Scientist: A lysine on a strand of the target offers a binder both its backbone and its charge. The target is the phage XkdN-like tail assembly chaperone, and the binder is a nanobody, each numbered sequentially along its chain.

Target: MSKTEIIGQATPEQIQEWKGKNGGVIFKITVTDKEEKKHVCYLRKPRRKDISAASVAARVDQLKFNETLMRQCWLGGDPEIRTDDDLFLAASGQVADIVEVAEAELEKL

Starting nanobody: QLQLVESGGGLVQAGGSLRLSCTASGHSLKMGWFRQGPGKEREFVASILVLGGRTNYADSVKGRFTISRDNAKNTLYLQMNSLKSEDTAVYYCAAVREVVDLGASSPESYDYWGKGTRVTVSS

The two are predicted to dock like this:
């Protein structure tokens, strides 16, 4: 069992505050850089308007979907996940998972 | 209080198959299977996002085990094929609490646990 350095980890108190303001569920994205350091950030669950805004942005510039969604839903964590190209690309699969969960919930309505 | 109840464990010969089930008393966004062999730490086996269905597997079980879920029944499954003696363990069903950690497979990222079901693979 190894102790990996984690950048952007929130305190339990901050997590409870975010959960209280956001309907009880939040998402944690974890990506690992080339030095095996872990970077984390936290997003609230996307709403219909967040997905719409990201989709509109993607029509103008396809790279903007994830950027817009992360900005709209951002709660906290390591901002390098949005600004460093390698970390941003490494997070893309997890952002897609969050969108898939949110879209599946909206389709059930 | 999410309750998880596993079933389907037992004794099976090497090369055989078993299917584990886990019934949940409520909803969760991510569920998984872990196992603990004799004298070993609890280790990740597989996980599934309940909506959307994305799966993840430990390397040691890829191609032999399949995780799946019946959303209508709130039931998680683990189909285990081509079983080996190394697969002998107590298998635990797990579910996340309220922070869905998409990048983690460690036991610390799961908060609700079943009591486990024993699988013994004989030679």
């Amino acid at each position: 069992m190894s102790k990996t350095e984690i950048i952007g980890q929130a305190t339990p108190e901050q997590i409870q505050e975010w959960k209280g303001k956001n309907g009880g569920v939040i998402f944690k994205i974890t990506v690992t850089d080339k030095e095996e350091k872990k970077h984390v950030c936290y997003l609230r669950k996307p709403r219909r308007k967040d997905i719409s805004a990201a989709s509109v942005a993607a029509r103008v510039d396809q790279l903007k979907f994830n950027e817009t969604l992360m900005r709209q839903c951002w709660l906290g964590g390591d901002p390098e996940i949005r600004t460093d190209d390698d970390l941003f690309l490494a997070a893309s699969g997890q952002v897609a998972d969050i969108v898939e969960v949110a879209e599946a919930e909206l389709e059930k309505l | 209080q999410l309750q998880l109840v596993e079933s389907g464990g037992g004794l099976v010969q090497a090369g055989g198959s078993l299917r584990l089930s886990c019934t949940a008393s409520g909803h969760s966004l991510k569920m998984g299977w872990f196992r603990q062999g004799p004298g070993k730490e609890r280790e990740f086996v597989a996980s599934i996002l309940v909506l959307g269905g994305r799966t993840n597997y430990a390397d040691s079980v890829k191609g032999r085990f399949t995780i799946s879920r019946d959303n209508a029944k709130n039931t998680l499954y683990l189909q285990m094929n081509s079983l080996k003696s190394e697969d002998t363990a107590v298998y635990y069903c797990a579910a996340v609490r309220e922070v869905v950690d998409l990048g983690a497979s460690s036991p610390e990222s799961y908060d609700y646990w079943g009591k486990g079901t024993r699988v013994t693979v004989s030679s």

Colleague: That is target Lys28, and the binder loop from Glu98 to Leu102 pairs with its strand. All structures and binding effects here come from computation rather than measurement. Each mutant is compared with the template, the best design so far.

Scientist: Could asparagine in place of binder Asp101 boost binding?

Colleague: No, it is predicted to reduce binding. Aspartate forms a salt bridge with target Lys28 and a hydrogen bond to Thr30. The mutant has no reliable pose, but asparagine's similar shape suggests that the lost charge matters.

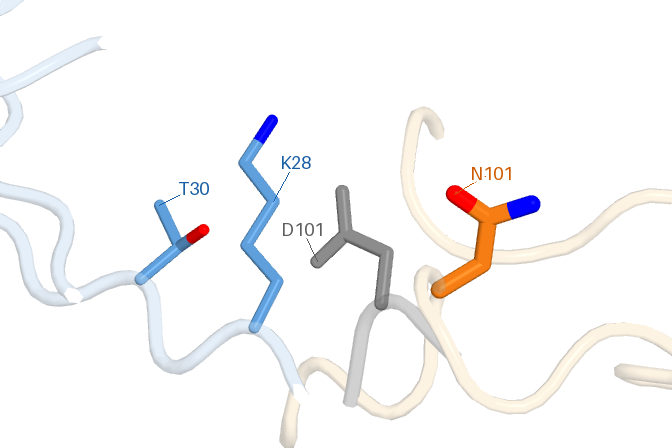
Asparagine (orange) in place of binder Asp101 (gray), with target Lys28 and Thr30 (blue). Each close-up shows one of several predicted models, with close polar atoms joined by dashes; the text goes by what most predictions agree on, which may be fewer bonds.

Scientist: What is the expected affinity change with tryptophan in place of Asp101?

Colleague: A decrease. Its placement is uncertain, but a neutral ring cannot replace the salt bridge to target Lys28.

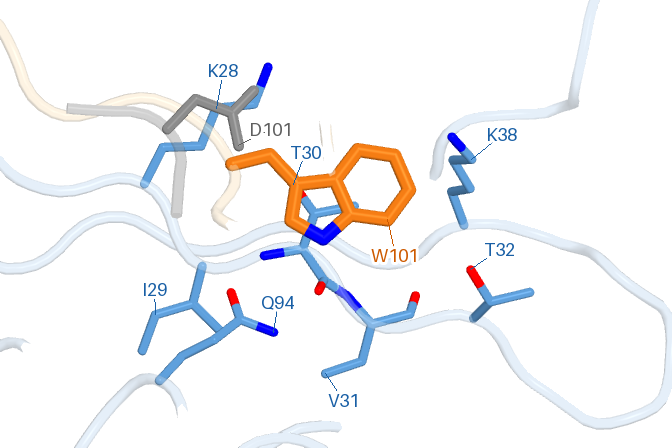
Tryptophan in place of Asp101, overlaid on the earlier pose, near target Lys28, Thr30 and Gln94.

Scientist: True or false: tryptophan in place of binder Val100 weakens binding.

Colleague: True, as modelled. Valine rests against target Phe27 while its backbone hydrogen-bonds to Ile26 and Lys28. Tryptophan may crowd this pairing, though there is no dependable pose to check.

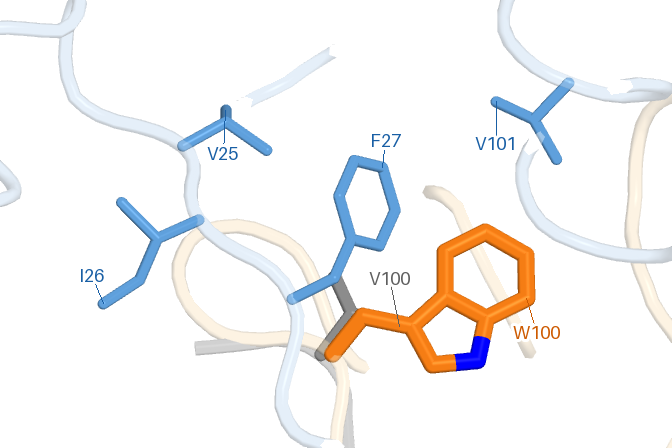
Tryptophan in place of Val100, near target Ile26 and Phe27.

Scientist: Does lysine in place of binder Leu51 make a weaker or stronger partner?

Colleague: Neither, by prediction. Leucine's contacts with target Val101 and Ala104 go, and lysine lands near the like-charged Lys108. Binder Leu102 gains contact with target Phe27, which may compensate.

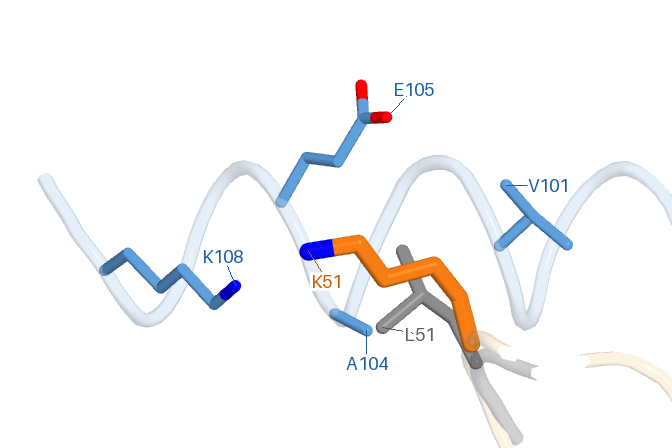
Lysine in place of Leu51, near target Val101, Ala104 and Lys108.

Scientist: What happens with glutamate in place of binder Arg54, plus serine in place of Asp101?

Colleague: Predicted binding goes down, and the pose is uncertain. The original residues form salt bridges with target Asp97 and Lys28, respectively. Neither replacement can do that, but their effects cannot be separated.

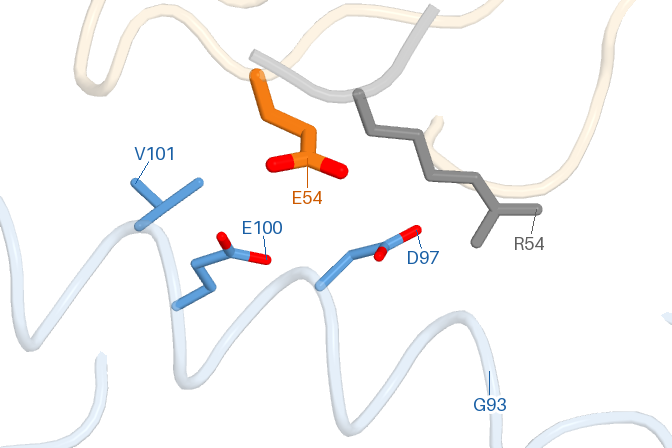
Glutamate in place of Arg54, near target Asp97 and Glu100.

Scientist: Suppose I order proline in place of binder Leu51. Better or worse than the template?

Colleague: Better; predicted binding improves, and this becomes the template. Proline still touches target Ala104 but leaves Val101, which binder Leu29 now reaches. Binder Leu102 also meets target Phe27. Proline's rigid ring may steady its loop.

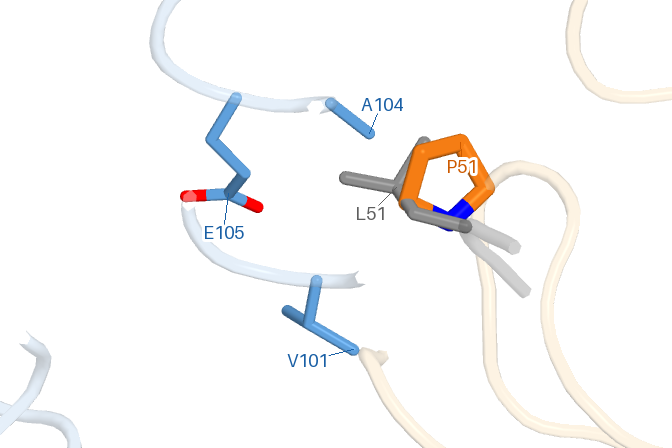
Proline in place of Leu51, near target Val101, Ala104 and Glu105.

Scientist: Could arginine in place of binder Asp101 strengthen binding?

Colleague: No, a large loss is predicted. No trustworthy pose emerges, but a positive charge would presumably repel target Lys28, which aspartate attracts.

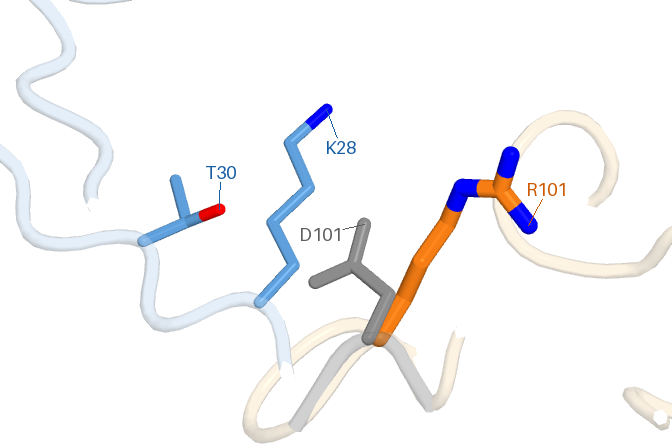
Arginine in place of Asp101, near target Lys28 and Thr30.

Scientist: What affinity change is expected with tyrosine in place of binder Leu29?

Colleague: An increase, so tyrosine joins the template. It keeps leucine's contacts with target Val25 and Val101, lies against Glu105, and hydrogen-bonds to Lys45 and Glu105. A ring with a polar tip seems to suit this greasy patch with charged neighbours, although binder Leu102 loses target Phe27.

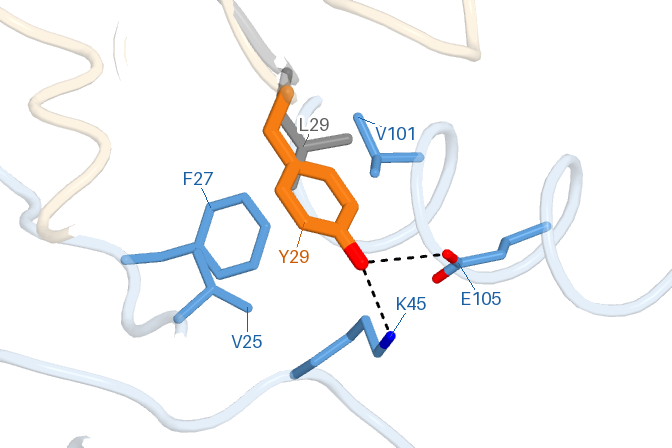
Tyrosine in place of Leu29, near target Val25, Lys45, Val101 and Glu105.

Scientist: True or false: with isoleucine in place of binder Val99, binding falls below the template's.

Colleague: False; it is predicted to bind about as well, and valine stays. Both touch target Lys28, while isoleucine trades Ile26 for Ile15, apparently an even hydrophobic exchange.

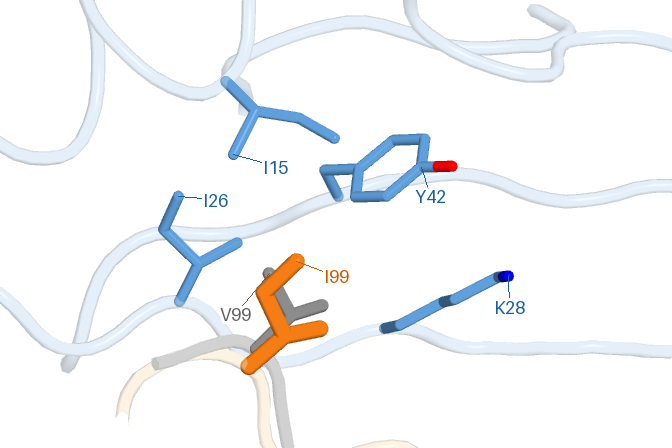
Isoleucine in place of Val99, near target Ile15, Ile26 and Lys28.

Scientist: Is the mutant with serine in place of binder Gly103 weaker or stronger?

Colleague: Apparently neither, as computed, so the template stands. Glycine only grazes target Lys28, Thr30 and Gln94, and serine brushes the latter two. Binder Asp101 loses its hydrogen bond to target Thr30 at no evident cost.

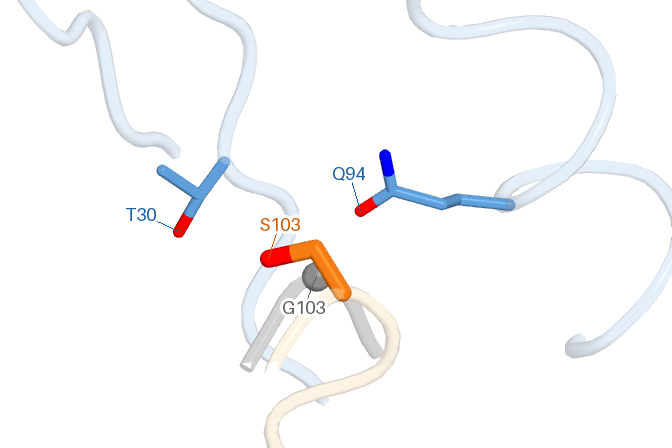
Serine in place of Gly103, near target Thr30 and Gln94.

Scientist: What happens to binding with serine in place of binder Val100?

Colleague: It is expected to fall sharply. Serine keeps the backbone bonds and the contact with target Phe27, but its neighbours shift. Binder Asp101 loses its salt bridge, and Leu102 gives up its backbone bond to target Lys28 and contact with Gln94, touching Phe27 and Asp97 instead. Valine's branched, strand-favoring shape probably keeps this stretch aligned.

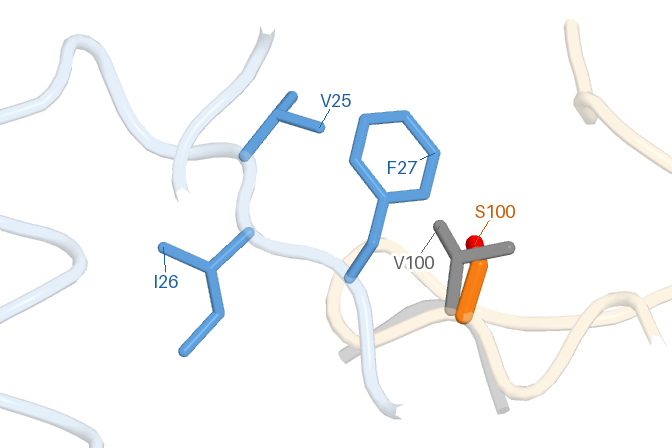
Serine in place of Val100, near target Val25, Ile26 and Phe27.

Scientist: I'm considering arginine in place of binder Tyr29. Does it bind better or worse?

Colleague: Worse; predicted binding drops. Arginine keeps target Val25 and forms a salt bridge with Glu105, but loses Val101 and puts a positive charge near Lys45, where tyrosine has a hydrogen bond. The bridge seems insufficient compensation.

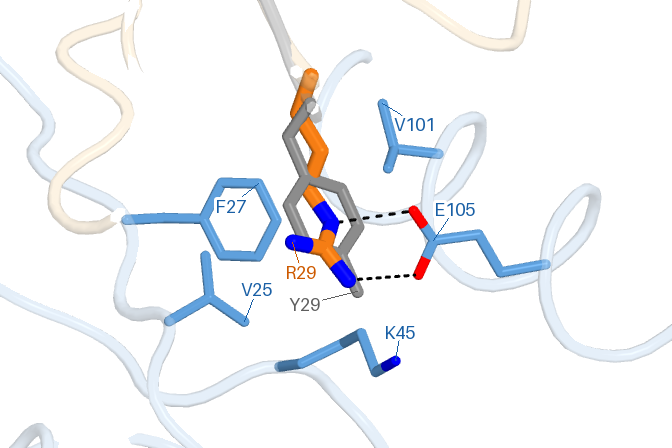
Arginine in place of Tyr29, near target Val25, Lys45 and Glu105.

Scientist: Could tyrosine in place of binder Arg54 boost binding?

Colleague: No, it is expected to reduce it. Tyrosine still lies against target Asp97 but cannot form arginine's salt bridge, suggesting that charge matters here.

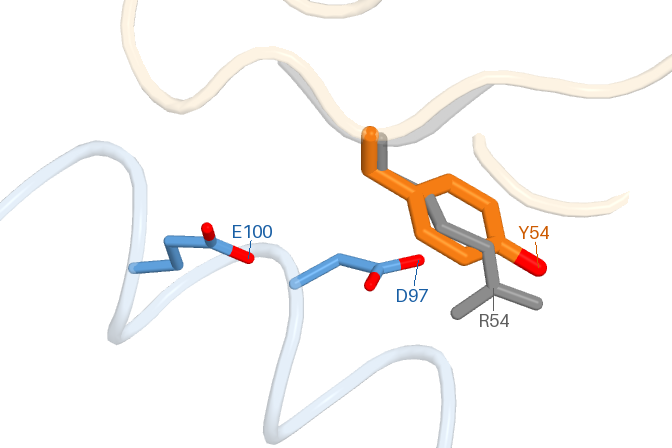
Tyrosine in place of Arg54, near target Asp97 and Glu100.

Scientist: What is the expected affinity change with isoleucine in place of binder Leu102 and serine in place of Gly103?

Colleague: An increase, and both mutations enter the template. Isoleucine keeps the backbone bond to target Lys28 and the contacts with Gln94 and Ile98, and adds Asp97. Serine remains peripheral, and binder Asp101 again loses its bond to target Thr30. Since serine alone is neutral, isoleucine probably supplies the gain, alone or with serine's help.

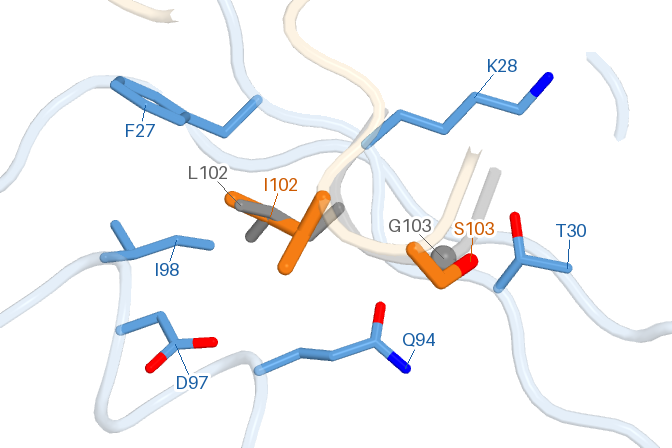
Isoleucine and serine in place of Leu102 and Gly103, near target Lys28, Gln94, Asp97 and Ile98.

Scientist: True or false: valine in place of binder Asp101 weakens binding.

Colleague: True, and the predicted loss is large. Valine still touches target Lys28, but without the salt bridge, which is the likely cause. Elsewhere, binder Pro51 loses target Ala104, while binder Ile102 gains target Phe27.

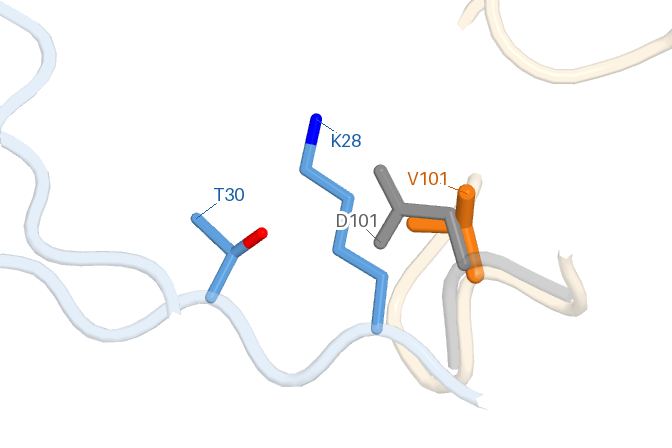
Valine in place of Asp101, near target Lys28 and Thr30.

Scientist: Does tyrosine in place of binder Asp101 make a weaker or stronger partner?

Colleague: Far weaker, by prediction, with no convincing bound arrangement. Like the other replacements here, it offers target Lys28 no negative charge.

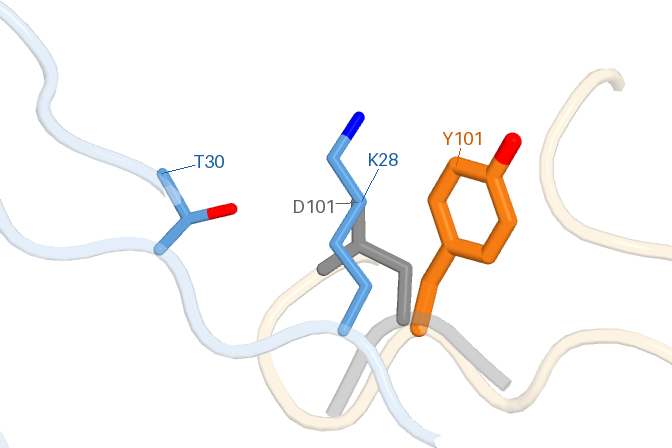
Tyrosine in place of Asp101, near target Lys28 and Thr30.

Scientist: What happens with glutamate in place of binder Tyr29?

Colleague: Computed binding goes down steeply. In this template, tyrosine touches target Val25, Phe27, Lys45, Val101 and Glu105. Glutamate keeps only Val25 and loses the hydrogen bonds, perhaps repelled by Glu105. Despite some new contacts elsewhere, binder Leu49 and Pro51 part from target Asp97 and Ala104, and binder Glu98 loses its backbone bond to target Ile26.

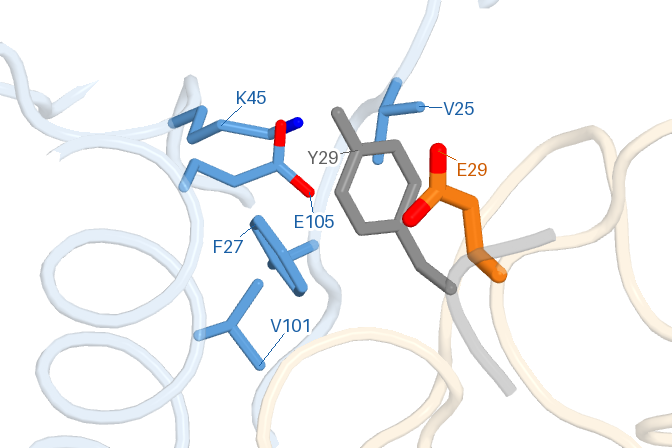
Glutamate in place of Tyr29, near target Val25, Lys45 and Glu105.

Scientist: If I order serine in place of binder Ala104, should I expect better or worse binding?

Colleague: Better, by prediction, so serine is kept. Neither residue touches the target consistently, and binder Val99 loses contact with target Ile26, so the contacts do not explain the gain.

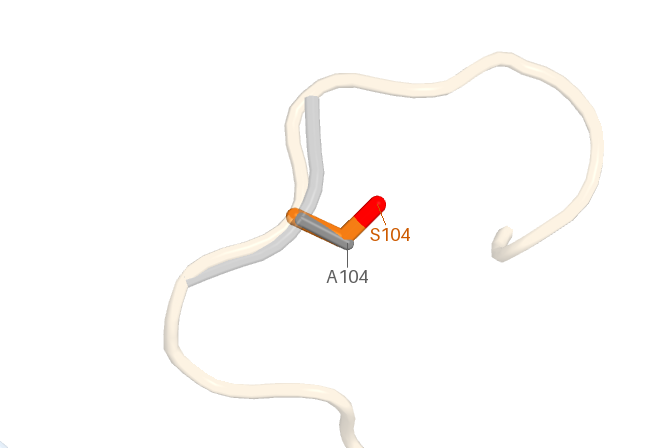
Serine in place of binder Ala104, with no target residue close enough to draw.

Scientist: Which design is best overall?

Colleague: The one carrying Tyr29, Pro51, Ile102, Ser103 and Ser104, which is predicted to bind far better than the start.

Its sequence: QLQLVESGGGLVQAGGSLRLSCTASGHSYKMGWFRQGPGKEREFVASILVPGGRTNYADSVKGRFTISRDNAKNTLYLQMNSLKSEDTAVYYCAAVREVVDISSSSPESYDYWGKGTRVTVSS

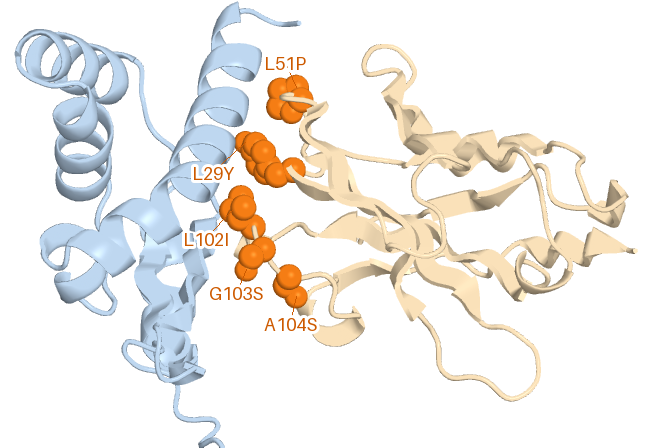
The final complex, with the target pale blue, the binder pale orange and side chains that differ from the start as orange spheres.

Scientist: So what does this target want from a binder?

Colleague: The predictions favor a loop whose backbone pairs with target Ile26 and Lys28. Along it they favor compact, branched hydrophobic side chains: binder Val100 against target Phe27, and binder Ile102 against target Gln94 and Ile98. They also favor matched charges, with binder Asp101 facing target Lys28 and binder Arg54 facing target Asp97 and Glu100. Binder Glu98 pairs with target Lys19, though no mutant tests it.

At binder position 29 they favor tyrosine, covering target Val25 and Val101 while hydrogen-bonding to Lys45 and Glu105. Proline is preferred at binder position 51 and serine at 104, while 99 and 103 tolerate modest changes. They argue against removing the charge at binder position 54 or 101, adding one at 29, or putting anything very bulky, or small and polar, at 100.